Student: What are the two sequences?

Tutor: The target is a cupin domain-containing protein from Pseudomonas, possibly just one domain of it: MSGLTFFKLSDPGIGETGAPAADRLVEGAPTWTTWQLDQQSDRNVATGIWEVTPGAYRSVKGTTWEYCHILSGVSELIEDGQLPRRIQAGDSFVMKPGFTGVWKVLETTRKVWVTVEQQE

The starting binder is a nanobody: QVQLQESGGGLVQAGGSLRLSCATSTHDSSIFALAWFRQAPGKEREFVAVLNWVLGSTDYANSVKNRFTISRDNAKNTVYLQMNSLKPEDTAVYYCAAFVEGDREKYGYATVNWGQGTQVTVSS

This is the structural model for those sequences.
Amino acid sequence: MSGLTFFKLSDPGIGETGAPAADRLVEGAPTWTTWQLDQQSDRNVATGIWEVTPGAYRSVKGTTWEYCHILSGVSELIEDGQLPRRIQAGDSFVMKPGFTGVWKVLETTRKVWVTVEQQE
Amino acid sequence: QVQLQESGGGLVQAGGSLRLSCATSTHDSSIFALAWFRQAPGKEREFVAVLNWVLGSTDYANSVKNRFTISRDNAKNTVYLQMNSLKPEDTAVYYCAAFVEGDREKYGYATVNWGQGTQVTVSS
Repeated sequence: MSGLTFFKLSDPGIGETGAPAADRLVEGAPTWTTWQLDQQSDRNVATGIWEVTPGAYRSVKGTTWEYCHILSGVSELIEDGQLPRRIQAGDSFVMKPGFTGVWKVLETTRKVWVTVEQQE
Repeated sequence: QVQLQESGGGLVQAGGSLRLSCATSTHDSSIFALAWFRQAPGKEREFVAVLNWVLGSTDYANSVKNRFTISRDNAKNTVYLQMNSLKPEDTAVYYCAAFVEGDREKYGYATVNWGQGTQVTVSS
């Protein structure tokens, strides 16, 4: 078993498509594709690529810690009670457990992500 | 599995009107929104309009605002797209998409079920 997993950022293969649930949809009809490229289930860690089309939805992290690096596109993050924060290619940020806000997609946005689930 | 059937496409002169229909196979309480998308040759599929049943809201792409209207006939499980003042730029295959509540294990997640598409051609 190799100790390395490589991401092909421009051609990540077949992903899993989805959309925001009813109580999460804010504007338009955003749809996304998720590529989970590596996972360490016994450590609650996963990583991959995600891409979303224009629209807006509520982002709720719950117990998830998520690091994001934006590969392309333009979005705004609007934490509840805060002013919008623009994010675009080259930006990195963390959405901490308990985060709630709106992700507004202005131009189709693709990111590399790492999630850690905080359990127990 | 939700089945969607688009109808109402066709050939129309610029300035004319068409009404597209998207019928679901049965009443399905897990559907919470229906949207129209379109795809012109050589272009990526783009959002046109959405009706969210839970929020009671509609939204439109800027390019079709004030010309297109999305509406629902609850009695017929049908969503319509009334397209007025059509332009050659509106020529595309129009797709209906249903947003369906997904697996409870993926909170915040819905699935998208696509129709087969209906061709709209606007000639000058």

Numbering runs sequentially along each chain, without an antibody scheme.

Student: Where is the site?

Tutor: It spans roughly E16 to W32 of the target, a stretch rich in alanine and glycine. The binder's F32 lies against A21 and A22, its F37, F47 and V50 surround A29, and its CDR3 makes backbone hydrogen bonds to A19 and A21. All structures and binding changes here are computed, with no measurement to confirm them.

Student: What do the mutations F99P and K106Y do in CDR3?

Tutor: The calculation strongly disfavors them, so the start remains the parent sequence. F99 rests on the target's A19, A29 and T31, while K106 has no lasting contact. The variant cannot be placed reliably, but proline would remove that aromatic ring and could distort the loop.

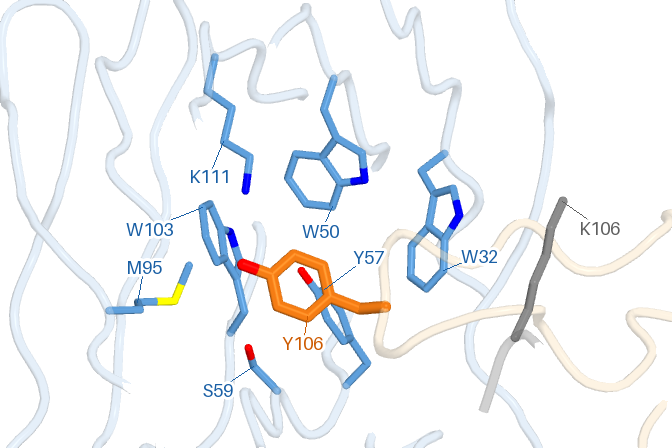
K106Y overlaid on the parent's pose near target W32 and W50, with the old side chain gray, the new orange and the target blue. In every panel, a dashed line is a polar contact in that particular model; the discussion ignores those that don't recur across predictions.

Student: And Y109Q with V112Y?

Tutor: This variant is predicted to bind better and becomes the parent sequence. Glutamine keeps the contact with target W32. Where valine only grazed the target, tyrosine lies against T17, G18 and T31, and that extra coverage may explain the gain.

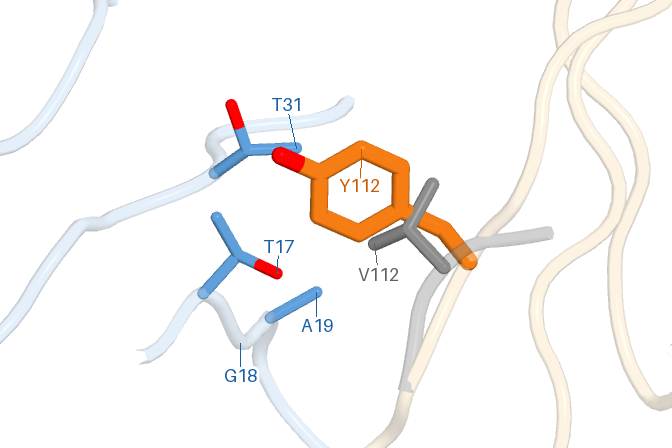
V112Y beside target T17, G18, A19 and T31.

Student: What about D59L, E101F, A110I and Y112H together?

Tutor: They are expected to reduce affinity sharply and are dropped. No dependable pose emerges. In the parent, D59 and A110 hydrogen-bond to the backbones of target G28 and A19. Leucine cannot make the first bond and isoleucine may crowd the second, but four mutations obscure the cause.

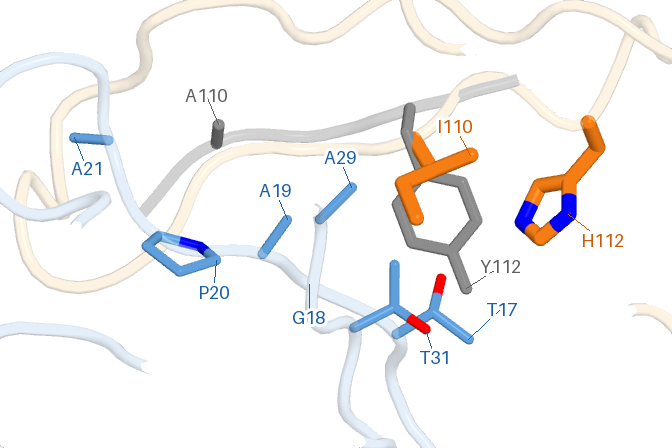
Y112H and A110I overlaid on the parent's pose near target G18, A19 and T31.

Student: How do D59Y and Q109I fare?

Tutor: They are far inferior by the score, and the parent stands. In CDR2, Y59 replaces an acid near the target's acidic E27 and even hydrogen-bonds to it, but loses the bond to G28's backbone. I109 still touches W32. The lost bond may matter more than the relieved repulsion.

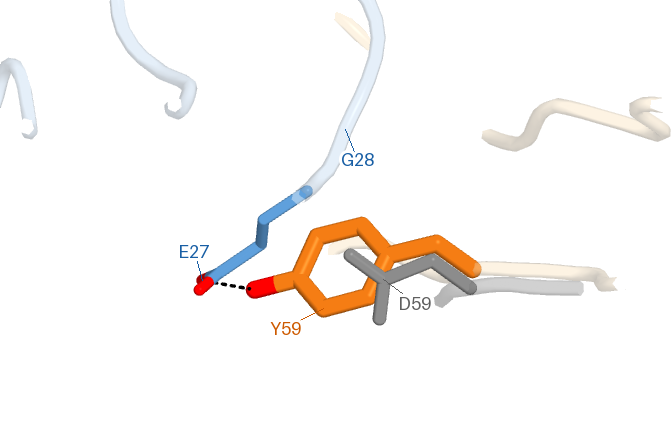
D59Y beside target E27 and G28.

Student: Suppose we combine W53L, F99Y, Q109Y and Y112V?

Tutor: The calculation favors this variant, making it the parent sequence. Positions 109 and 112 revert, giving up the snug contacts of Y112, so only W53L and F99Y differ from the start. Y99 keeps the ring's packing and adds a hydrogen bond to the backbone of target A29. That is the likelier source of the gain, though an indirect effect of position 53, which stays off the target, is possible.

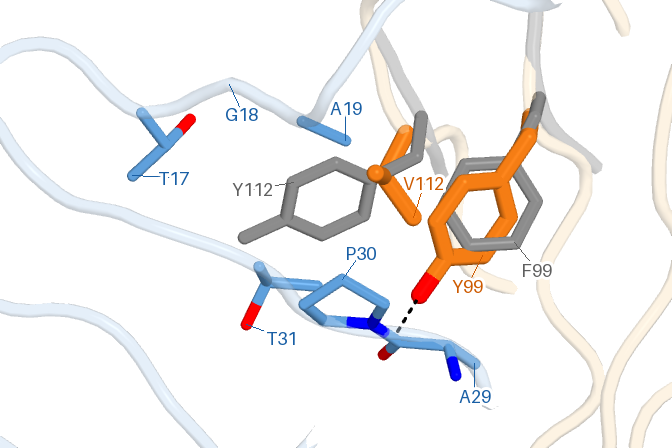
F99Y and Y112V near target G18, A19, A29 and T31.

Student: What happens with Y99L and Y109H?

Tutor: They are predicted to diminish binding greatly and are discarded. H109 still meets target W32, but L99 touches only A19, losing A29, T31 and the hydrogen bond. Leucine seems too short to span this patch.

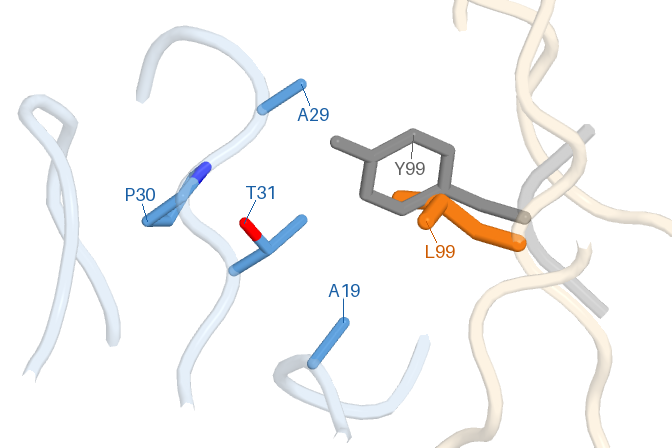
Y99L near target A19, A29 and T31.

Student: And F32Y with K106T?

Tutor: That pair is predicted to bind much worse, so neither is kept. In CDR1, Y32 retains target A21 and A22, adds L25 and hydrogen-bonds to P20's backbone, while position 106 stays out of contact. These contacts don't explain the loss.

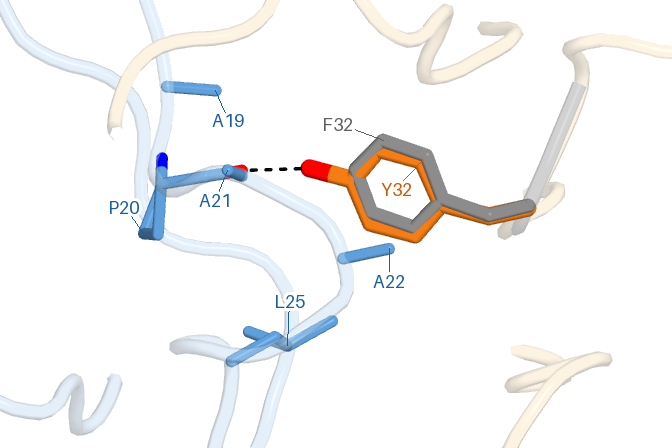
F32Y among target P20, A21, A22 and L25.

Student: What of V50L, N52L, Y99H and V112L?

Tutor: The calculation disfavors them, leaving the parent unchanged. L112 gains packing on target A19 and T31, and L52 brushes L25 as asparagine did. However, L50 loosens on G28 and A29, and the smaller H99 loses the hydrogen bond and only skims A19 and A29. A poorer fit around A29 probably outweighs the gain.

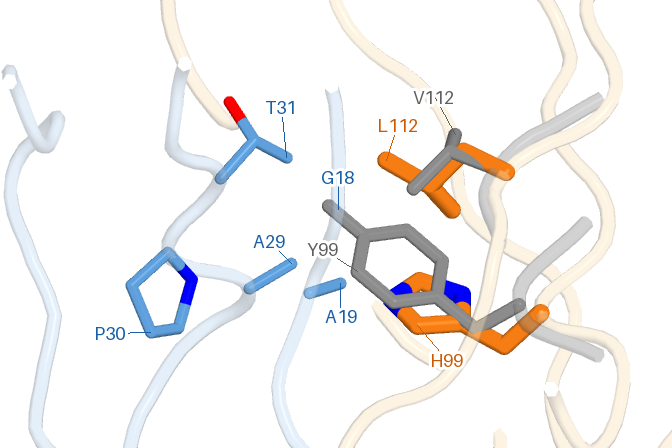
Y99H and V112L near target A19, A29 and T31.

Student: How about D59E and Y99M?

Tutor: Affinity is expected to fall, so the parent stays. E59 preserves the bond to target G28. M99 reaches A19 and A29 but loses T31 and the hydrogen bond, suggesting that a flexible hydrophobic chain cannot replace tyrosine.

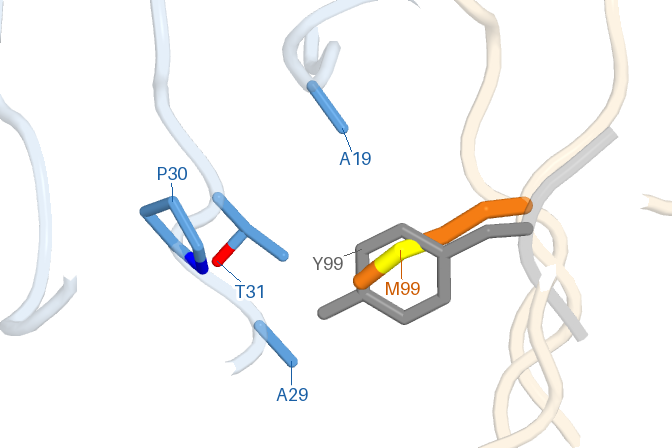
Y99M near target A19, A29 and T31.

Student: What do Y99F and A110G do?

Tutor: The variant is markedly inferior by the score and is set aside. F99 packs as before but lacks the hydroxyl that bonds to target A29. G110 keeps the backbone bond to A19, though glycine may make the loop floppier. Either could contribute.

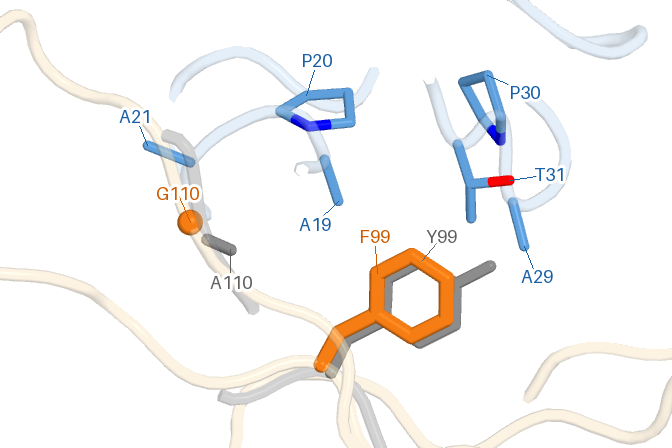
Y99F and A110G near target A19, A29 and T31.

Student: And A33I with V54D?

Tutor: These are predicted to diminish binding and aren't retained. I33 turns a glancing contact with target L25 into real packing. D54, like valine, hardly reaches A22, so a charge beside a nonpolar surface may cost more than I33 gains.

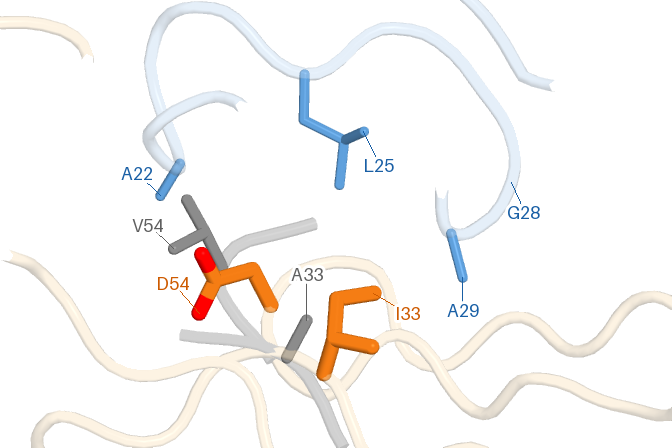
A33I and V54D near target A22 and L25.

Student: What about V54F and D59V?

Tutor: They are heavily disfavored by the calculation, and the parent holds. F54 loses the faint contact with target A22. V59 sits against G28 but cannot hydrogen-bond through its side chain, again pointing to a role for that bond.

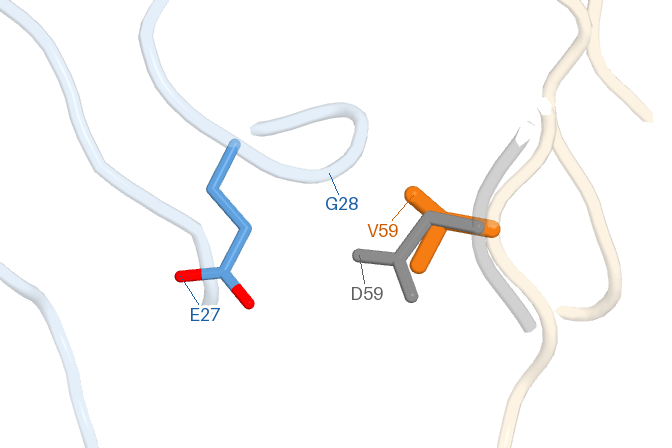
D59V beside target E27 and G28.

Student: How does D59N do with V112R?

Tutor: Predicted binding is far worse, and both are dropped. Asparagine removes the charge near target E27, while arginine brings a long, charged chain to where valine grazed G18, A19 and T31. With no trustworthy pose, the cause remains open.

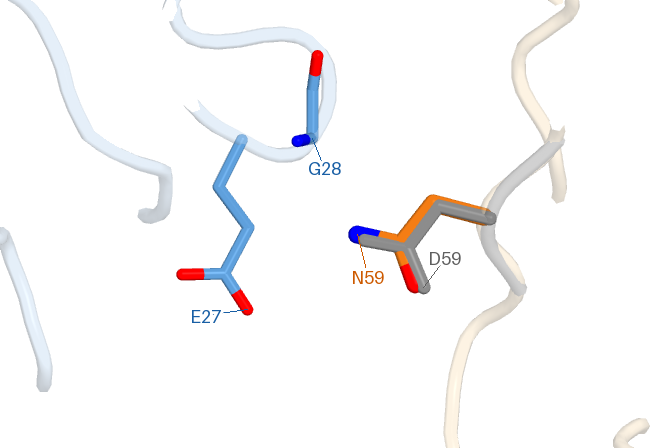
D59N overlaid on the parent's pose beside target E27 and G28.

Student: And E101Q with A110L?

Tutor: Expected affinity drops steeply, so the parent is kept. Here too the pose is uncertain. E101 had hydrogen-bonded to the backbone of target A22, and A110 to that of A19. Glutamine may be a weaker acceptor, and leucine may be too bulky where the backbones meet.

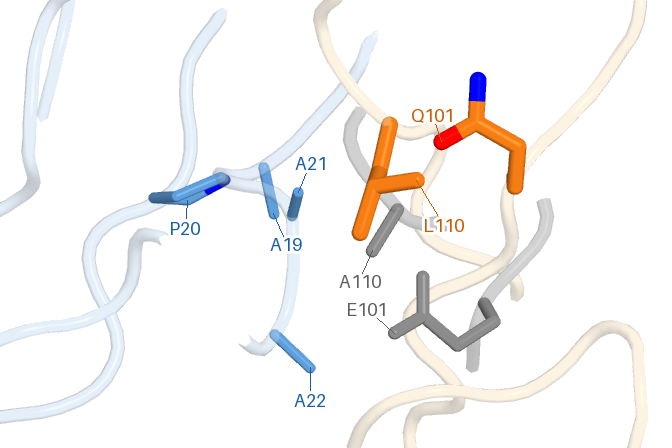
A110L and E101Q near target A19, A21 and A22.

Student: What do S57R and D103G bring?

Tutor: They are predicted to boost binding, and this variant becomes the parent sequence. Serine made no lasting contact, whereas R57 just reaches target V26 and E27. Position 103 stays clear of the target. No salt bridge appears at 57, but a more positive binder may suit this acidic site.

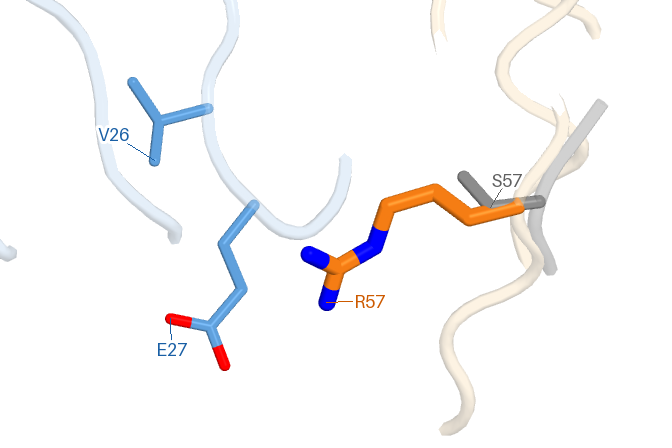
S57R near target V26 and E27.

Student: And R104G with G108R?

Tutor: Predicted binding is essentially unchanged, so the parent stays. The binder gives up R104's salt bridge to target E16 and G108's backbone bond to A21, while R108 pairs with D23. The trade appears to balance out.

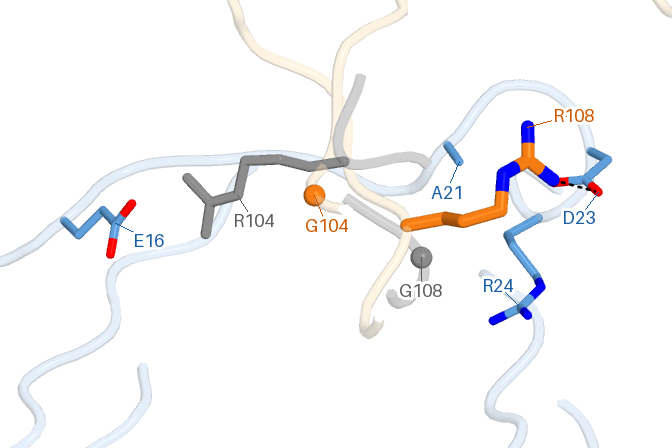
G108R and R104G near target E16, A21 and D23.

Student: Which design is best overall?

Tutor: The one carrying W53L, S57R, F99Y and D103G, which is predicted to bind far better than the start: QVQLQESGGGLVQAGGSLRLSCATSTHDSSIFALAWFRQAPGKEREFVAVLNLVLGRTDYANSVKNRFTISRDNAKNTVYLQMNSLKPEDTAVYYCAAYVEGGREKYGYATVNWGQGTQVTVSS

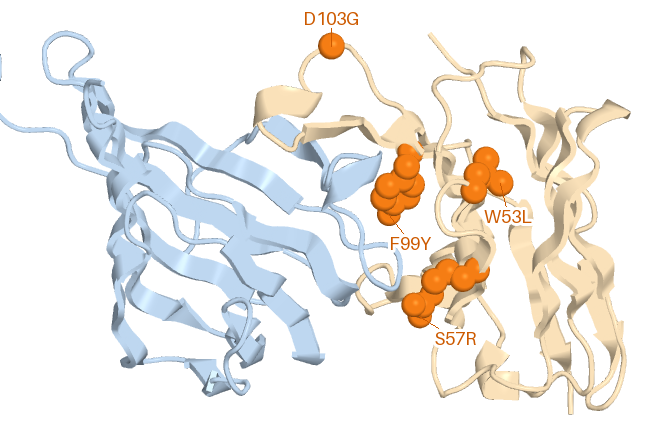
The final complex, target pale blue and binder pale orange, with side chains that differ from the start as orange spheres.

Student: So what does this target want from a binder?

Tutor: The predictions favor covering its small nonpolar residues while hydrogen-bonding to its exposed backbone. On the binder, that means tyrosine at 99 across target A19, A29 and T31, phenylalanine at 32 on A21, A22 and L25, and F37, F47 and V50 around A29. Y109 covers W32, though glutamine is tolerated there in one variant.

They also favor the binder's D59 and E101 bonding to target G28 and A22, alanine at 110 where the backbones pair, and arginines near the target's acids. They argue against shrinking 99, removing the acid at 59, enlarging 110, or assuming that extra contacts bring a gain. Because the mutations come in groups, each single-position preference remains an inference.